Nanobody design against a Cadophora stress-response A/B barrel protein

The starting design is a nanobody (VHH) that uses all three CDR loops to sit across helices and strands of the target, a stress-response A/B barrel domain-containing protein from Cadophora.

Target: MGGIIRVIMCKIPSEKGQQEFIELYRTMGATAVKDKKPYIVSLTIGVIYPDERSKGFNVVGKTEFKDLDDMKYYEIECEAHQKMKVRAHEIGIEDYILAYYEPAVEVTH

Starting nanobody: QVQLQESGGGLVQAGGSLRLSCAASGGTFGIDAMGWFRQAPGKEREFVAASSWIGGRTYYADSVRGRFTISRDNAKNTVYLEMNSLKPEDTAVYYCAASVVSRYTYTEPSDFNFWGQGTQVTVSS

Predicted complex (target, then binder):
């Protein structure tokens, strides 16, 4: 019965670019709708702490959806996400790792 | 919806050159990649070339590497395929494809979300 978690880790060499990307997520998260209603269950984005184990990846976004259909809508049809991507193409993102999954274990306190 | 319009196909003699163009329209979309596939009569659609926007990567089928060059104009959401040293085996309908999904590679039909109607390229011997 779990939702879908989507994670993207990015290599963005410019610190200014990192902050611009984070602001794009803020705007996207505030405006993303499906059938005129918010549909993203949760959204976080942040700068990765410097650490060799991160392999140079320095920004990570995490987005939660109710199901795969909502994640596919996010990726293909969501106007807010597409507007964010148009601007993101100008930032100089060198690489990314993207994964999505259904949580097998979920603990909250 | 992304709409794709190919142009530049035609008839050319073996050894000749053609330049295909494909323009994307239909709203504000972050197109992550555009590419070309081709289908010869009686054969399955096969990958030719693709260019991704993030990472600046290009991908070529082995059969066209060194002869075809893919390029793009981001301001026009347009991809080009410069085809040189054409062979009769290159005869096919060429389809433009676009992806609005971030991926690591763009070499399979399932990597693309939108397709053009195709343009015929015929290479005579």
């Amino acid at each position: 019965m779990g939702g879908i978690i989507r994670v993207i880790m990015c290599k963005i060499p410019s610190e200014k670019g990192q902050q611009e990307f984070i602001e794009l997520y803020r705007t996207m998260g505030a405006t993303a709708v499906k059938d005129k209603k918010p549909y993203i269950v949760s959204l976080t984005i942040g700068v990765i702490y410097p650490d060799e184990r991160s392999k140079g990846f320095n920004v990570v976004g995490k987005t939660e959806f109710k199901d795969l259909d909502d994640m596919k809508y996010y990726e293909i049809e969501c106007e807010a996400h597409q507007k964010m991507k148009v601007r993101a193409h100008e930032i100089g993102i060198e690489d990314y790792i993207l994964a999505y999954y259904e949580p097998a274990v979920e603990v909250t306190h | 919806q992304v709409q794709l319009q190919e142009s530049g196909g035609g008839l050319v003699q073996a050894g000749g050159s053609l330049r295909l163009s494909c323009a994307a329209s239909g709203g504000t979309f972050g197109i992550d990649a555009m590419g070309w596939f081709r289908q010869a009569p009686g054969k399955e659609r096969e990958f030719v070339a693709a260019s991704s926007w993030i990472g600046g990567r290009t991908y070529y089928a082995d059969s066209v590497r060194g002869r075809f060059t893919i390029s793009r104009d981001n301001a026009k959401n347009t991809v080009y395929l410069e085809m040189n040293s054409l062979k009769p085996e290159d005869t096919a309908v060429y389809y433009c494809a676009a992806s609005v999904v971030s991926r690591y590679t763009y070499t399979e039909p399932s990597d693309f979300n939108f397709w053009g109607q195709g343009t015929q390229v015929t290479v005579s011997s």

Numbering is sequential along each chain, without an antibody scheme. CDR1 lies along target helix residues Q82, K83, K85 and H89. CDR2 covers target H89, loop residue I93 and strand residues D95 and Y96, while CDR3 reaches E75, I76, K85 and Y96.

All structures and binding effects here come from computational prediction, not experiment. Each mutant is compared with the parent sequence, the best design so far. Substituted residues always belong to the nanobody, and their contact partners to the target.

1. W53->L/I54->L/Y106->F. In CDR2, W53 rests on H89, and I54 on H89, I93 and Y96; Y106 in CDR3 grazes Y96. The mutant is predicted to bind much worse. No reliable pose emerges. Reshaping two neighboring hydrophobic side chains may spoil their fit, though no single substitution can be blamed.

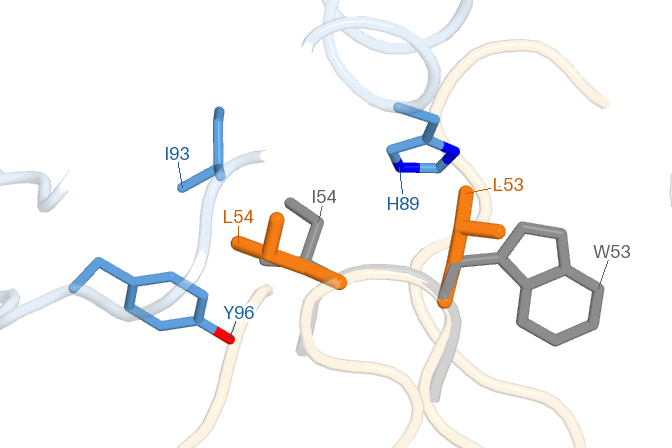
I54->L and W53->L overlaid on the parent pose near H89, I93 and Y96, with old side chains gray, new ones orange and target residues blue. Here and below, any dashes link polar atoms that lie close in one sampled model; some don't hold up in repeat predictions, and the text doesn't count them.

2. F29->Y/S52->R/W53->L. F29 in CDR1 lies against Q82, S52 in CDR2 has no lasting contact, and W53 rests on H89. The predicted effect is positive, and this becomes the parent sequence. Y29 and L53 keep their predecessors' partners, while R52 adds a salt bridge to D95. That charge pair is a plausible, though not isolated, source of the gain.

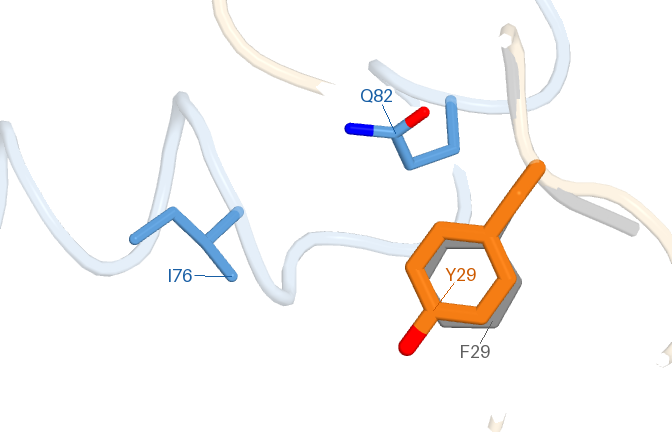
F29->Y with target I76 and Q82.

3. I54->R/Y106->K. I54 sits against H89, I93 and Y96, and Y106 only brushes Y96. The pair is expected to reduce affinity sharply. The model cannot place the mutant with confidence, perhaps because a long, charged arginine suits the largely hydrophobic patch poorly.

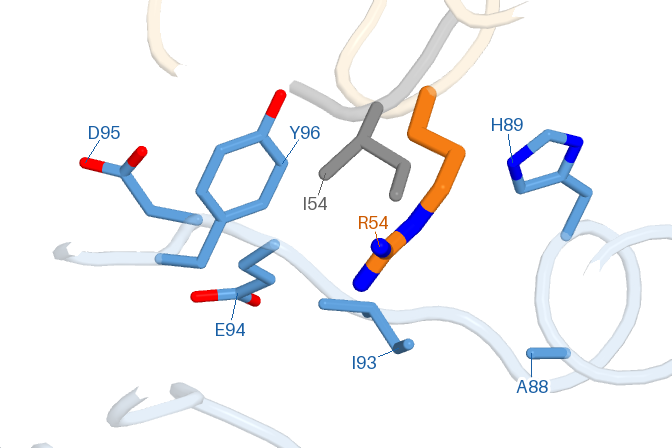
I54->R overlaid on the parent pose near target H89, I93 and Y96.

4. V101->T/R103->K/N113->H. Within CDR3, V101 contacts E75 and I76, R103 hydrogen-bonds to Y96 through its backbone, and N113 grazes I76. These substitutions are expected to hurt. K103 keeps the backbone bond and H113 settles against I76, but T101 retains only E75. Exchanging a methyl for a hydroxyl may weaken hydrophobic contact with I76.

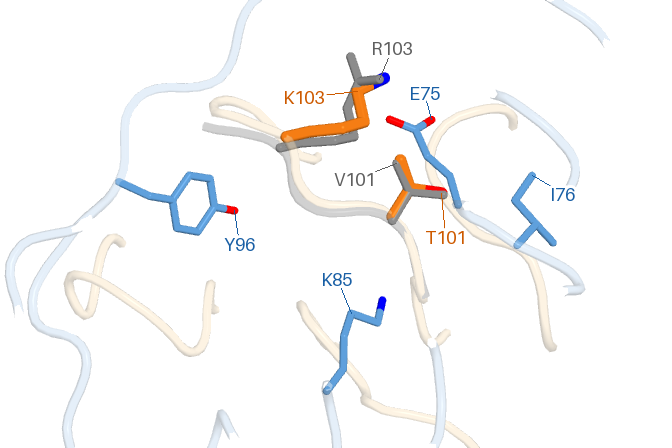
V101->T and R103->K with target E75, I76, K85 and Y96.

5. D32->L/Y104->L/N113->Y. D32 in CDR1 forms a salt bridge with K85, while Y104 and N113 in CDR3 skim D95 and I76 respectively. The predicted effect is strongly negative, with no dependable pose. Leucine cannot pair with lysine's charge, making the lost bridge a likely cause.

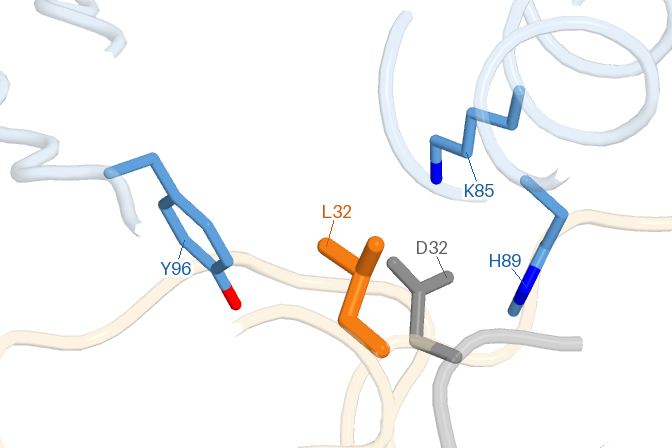
D32->L with target K85, H89 and Y96.

6. R52->N/I54->L/R57->S. Both CDR2 arginines form salt bridges with D95, and I54 contacts H89, I93 and Y96. This mutant is predicted to bind far worse. L54 keeps those partners, but N52 only brushes Y96, S57 loses steady contact and L53 leaves H89. Removing both positive partners of D95 probably accounts for much of the drop.

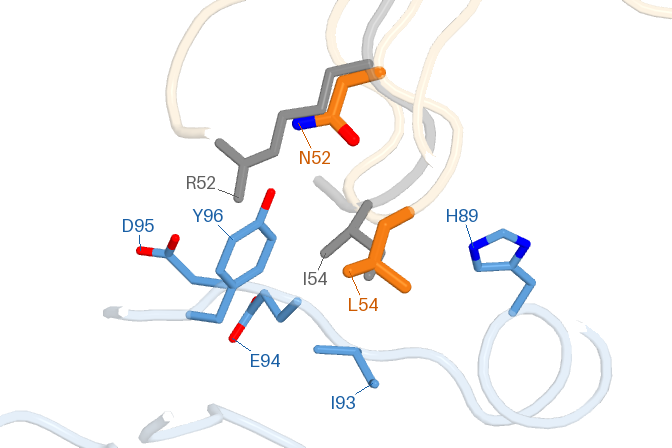
I54->L and R52->N with target H89, I93, D95 and Y96.

7. L53->S/I54->R. L53 leans on H89, and I54 on H89, I93 and Y96. The change is expected to hurt badly, and the binding mode becomes uncertain. Both replacements are polar, which likely strips CDR2 of its hydrophobic footing.

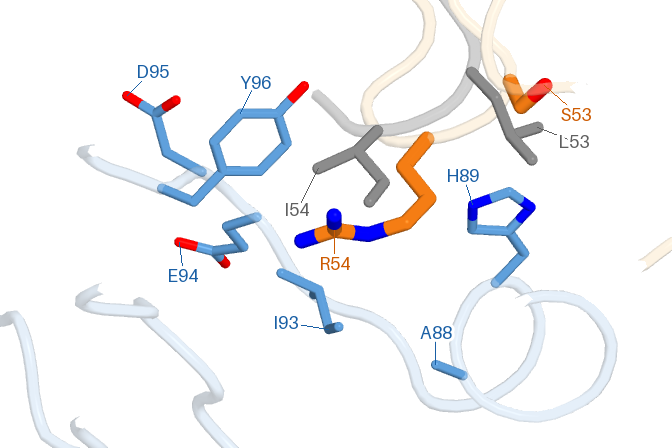
I54->R and L53->S overlaid on the parent pose near target H89, I93 and Y96.

8. R57->F/S102->Q. R57 pairs with D95, and S102 in CDR3 lies against Y96. The combination is expected to enhance affinity and becomes the parent sequence. F57 makes only glancing contact with D95, while Q102 stays on Y96 and adds a hydrogen bond to strand residue R6. Glutamine's longer reach may explain the gain, and R52 alone appears sufficient for D95.

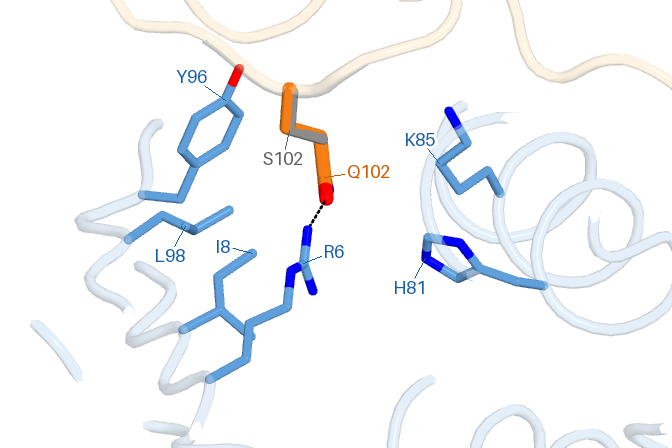
S102->Q with target R6, K85 and Y96.

9. I54->V/Y104->H/Y106->F. I54 now contacts H89, I93, D95 and Y96; Y104 has no stable partner, and Y106 grazes Y96. Predicted binding is essentially unchanged, so the parent sequence stays. H104 lies against Y96 and L98 and hydrogen-bonds to the L98 backbone, F57 settles on D95, and F106 remains marginal. However, V54 misses H89 and nanobody G55 loses its backbone bond to E94, so gains and losses may cancel.

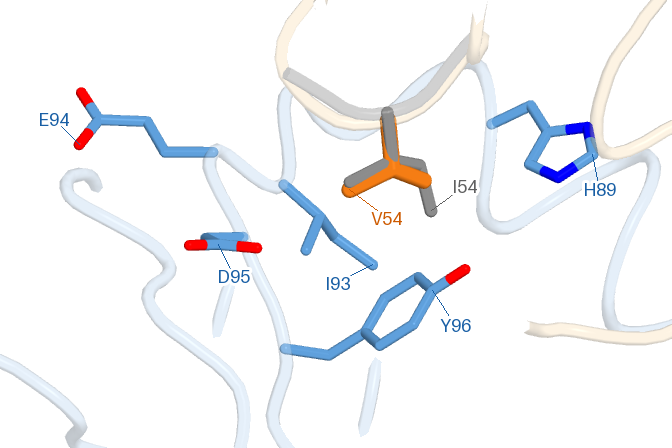
I54->V with target H89, I93, D95 and Y96.

10. Y29->H/R52->K/G55->S. Y29 rests on Q82, R52 bridges to D95 and contacts Y96, and G55 in CDR2 bonds to E94, backbone to backbone. The mutant is expected to reduce affinity greatly and has no convincing pose. Lysine may not reproduce arginine's geometry, or the loop may need glycine's backbone freedom.

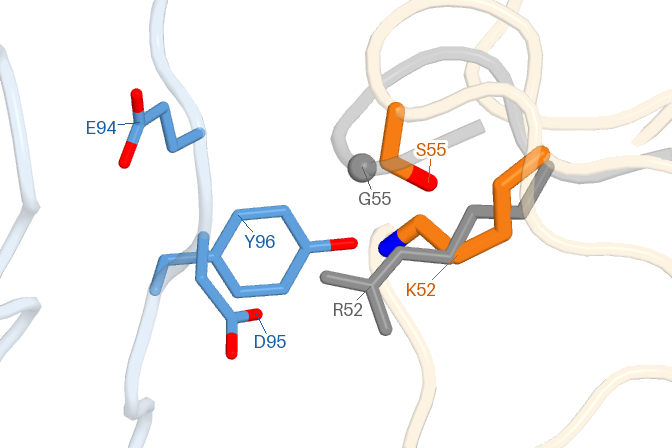
R52->K and G55->S overlaid on the parent pose near target E94, D95 and Y96.

11. G55->E/R103->F/Y106->D. G55 and R103 use their backbones to bond with E94 and Y96 respectively, and Y106 skims Y96. The predicted effect is heavily negative, leaving the pose unresolved. The added acids could be repelled by E94 and D95, and any side chain at 55 may strain the loop.

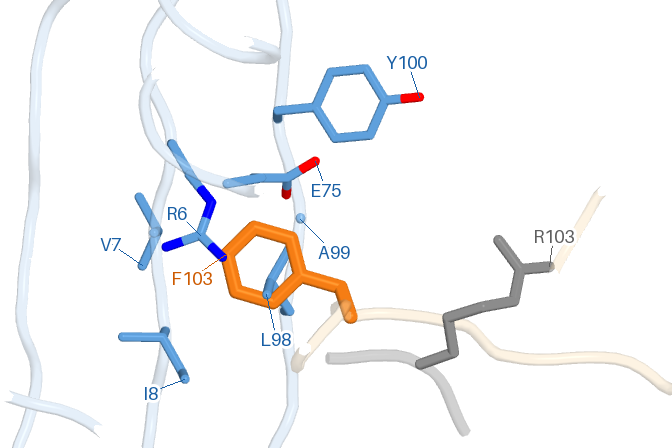
R103->F overlaid on the parent pose near target R6, I8 and L98.

12. G55->D/Q102->S. G55 bonds to the E94 backbone, while Q102 bonds to R6 and lies against Y96. This pair is predicted to bind much worse, without a trustworthy pose. Serine probably forfeits the R6 bond, but earlier designs tolerate it, so suspicion falls mainly on replacing G55.

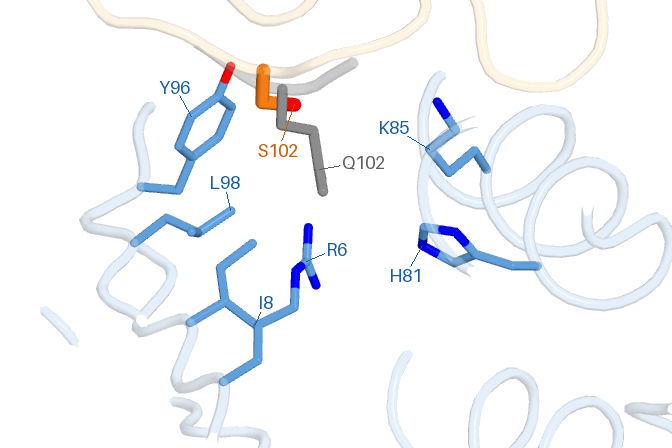
Q102->S overlaid on the parent pose near target R6, K85 and Y96.

13. V100->F/R103->S. V100 in CDR3 contacts I76 and makes a backbone hydrogen bond to K85; R103 makes one to Y96. The substitutions are expected to hurt considerably. Both bonds survive and Y104 gains one to the L98 backbone, but F100 loses I76. The ring may be too bulky here, although the contacts hardly explain so large a drop.

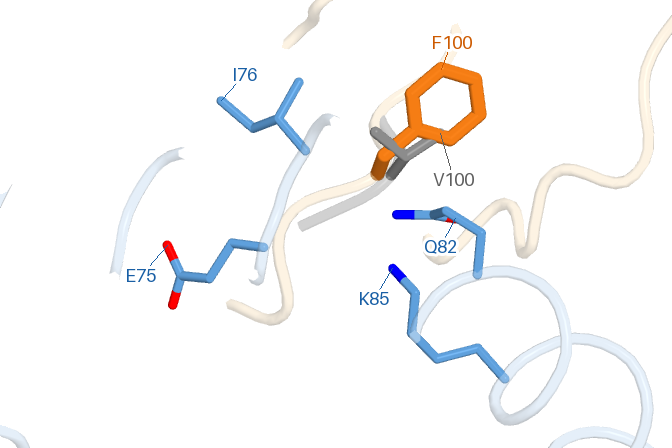
V100->F with target E75, I76, Q82 and K85.

14. Y29->F/L53->S/Y106->V. Y29 lies against Q82 and L53 against H89, with Y106 at the fringe of Y96. The predicted effect is strongly negative, and no clear pose is found. The starting design accommodates F29, which points toward the other substitutions; serine may be too small and polar to cover H89.

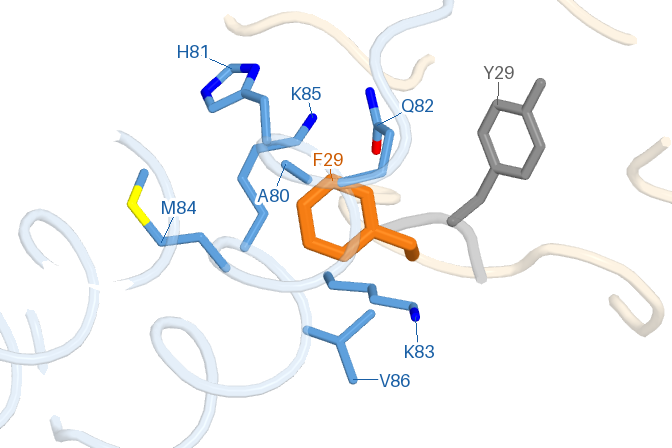
Y29->F overlaid on the parent pose near target Q82, K83 and V86.

15. T28->H/I54->V/Y104->H. T28 in CDR1 brushes E79, Q82, K83 and V86, I54 contacts H89, I93, D95 and Y96, and Y104 lacks a steady partner. The mutant is predicted to bind better and becomes the parent sequence. V54, H104 and F57 behave as in mutant 9, and V100 gains a backbone bond to Q82, while the R52 contact with Y96 and the G55 bond to E94 disappear. Relative to mutant 9, either adding H28 or retaining Y106 matters, but H28's faint contacts do not reveal which.

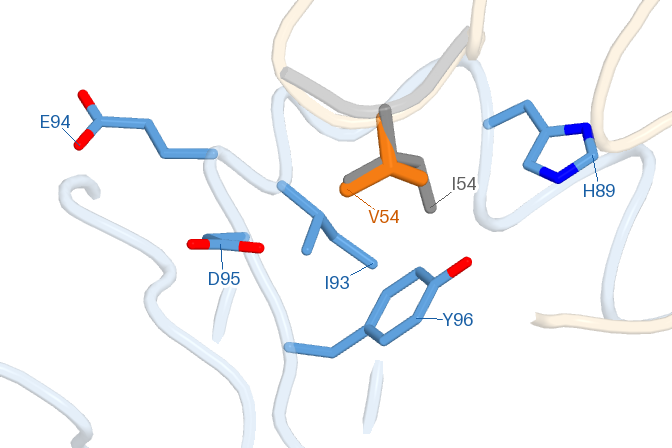
I54->V with target I93, E94, D95 and Y96.

16. G30->F/V54->G/N113->L. The G30 backbone in CDR1 bonds to Q82 and K85, V54 contacts I93, D95 and Y96, and N113 grazes I76. Together these are expected to reduce affinity steeply. The pose is unreliable, possibly because a ring at 30 crowds the helix while glycine at 54 leaves a gap.

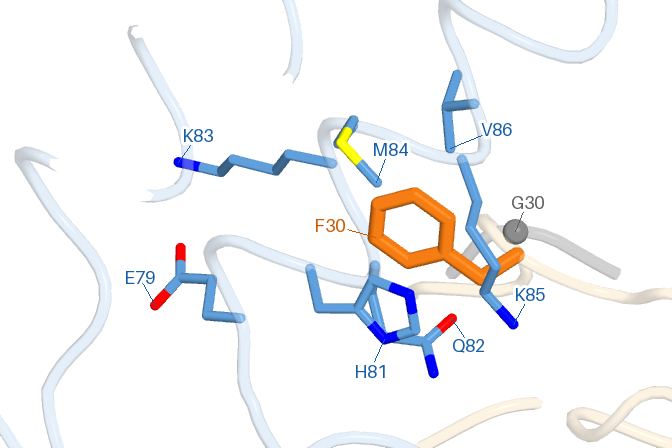
G30->F overlaid on the parent pose near target Q82, K85 and V86.

17. Y29->K/I31->A/V101->I. Y29 rests on Q82, I31 in CDR1 skims H89, and V101 contacts I76. The mutant is predicted to bind far worse, with no settled pose. K29 would bring positive charge near target K83 and K85, and A31 may give the loop less support.

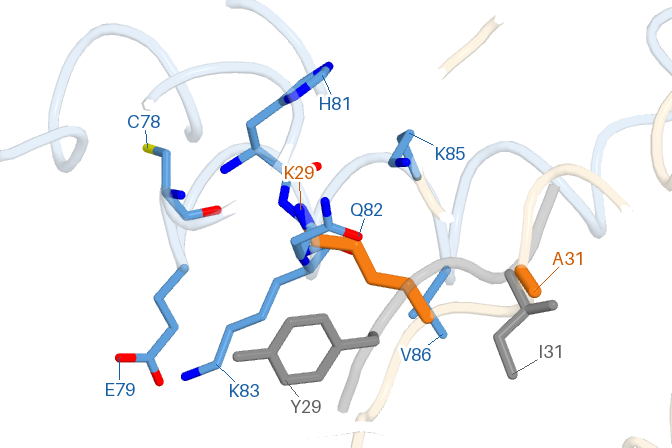
Y29->K and I31->A overlaid on the parent pose near target Q82, K83 and K85.

18. D32->N/G55->E/V101->R. D32 pairs with K85 and hydrogen-bonds to H89, G55 brushes I93 and E94, and V101 leans on I76. The set is expected to hurt severely, and its placement is uncertain. Neutralizing D32, adding an acid beside E94 and putting a charge against I76 could each contribute.

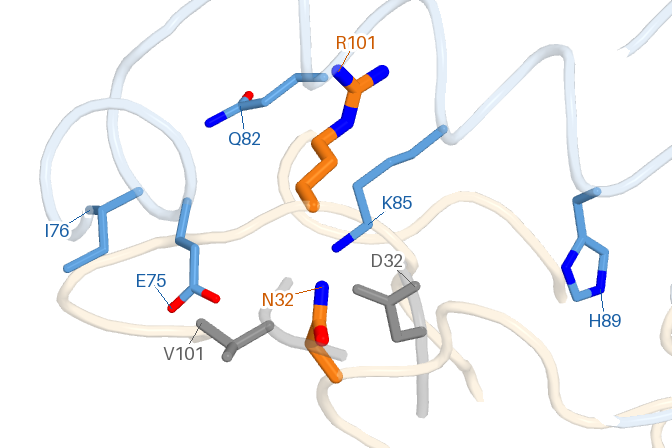
D32->N and V101->R with target E75, I76, K85 and H89.

The best design is mutant 15, which carries T28->H/F29->Y/S52->R/W53->L/I54->V/R57->F/S102->Q/Y104->H. It is predicted to bind far better than the start, with a confidently modelled interface.

Final nanobody: QVQLQESGGGLVQAGGSLRLSCAASGGHYGIDAMGWFRQAPGKEREFVAASRLVGGFTYYADSVRGRFTISRDNAKNTVYLEMNSLKPEDTAVYYCAASVVQRHTYTEPSDFNFWGQGTQVTVSS

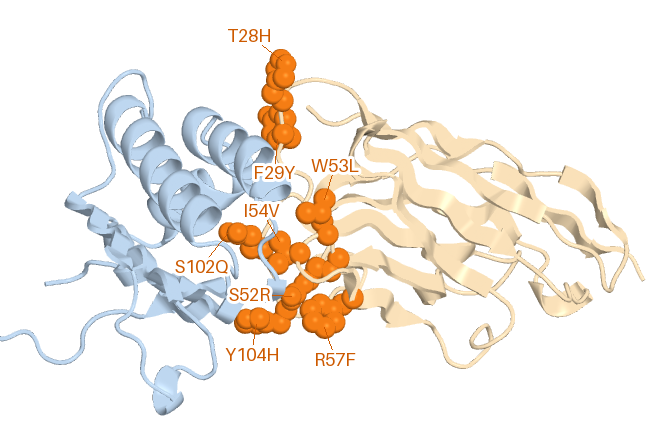
The final complex, with the target pale blue, the nanobody pale orange and side chains that differ from the start as orange spheres.

Along the target's helices, the predictions favor an aromatic residue at nanobody position 29 against Q82, glycine at 30, and aspartate at 32 for K85 and H89. Valines suit 100, whose backbone bonds to Q82 and K85, and 101, which covers I76. In CDR2 they favor arginine at 52 for D95, a hydrophobic residue at 53 on H89, and valine or isoleucine at 54 against I93 and Y96, with phenylalanine accepted at 57. Along the strands, the favored arrangement has Q102 reaching R6, the R103 backbone bonding to Y96, and H104 engaging Y96 and L98.

The predictions argue against removing the charges at 32 or 52, placing polar residues at 53, 54 or 101, adding bulk at 100, and replacing the glycines at 30 or 55. Because every mutant combines substitutions, these preferences remain inferences about individual positions.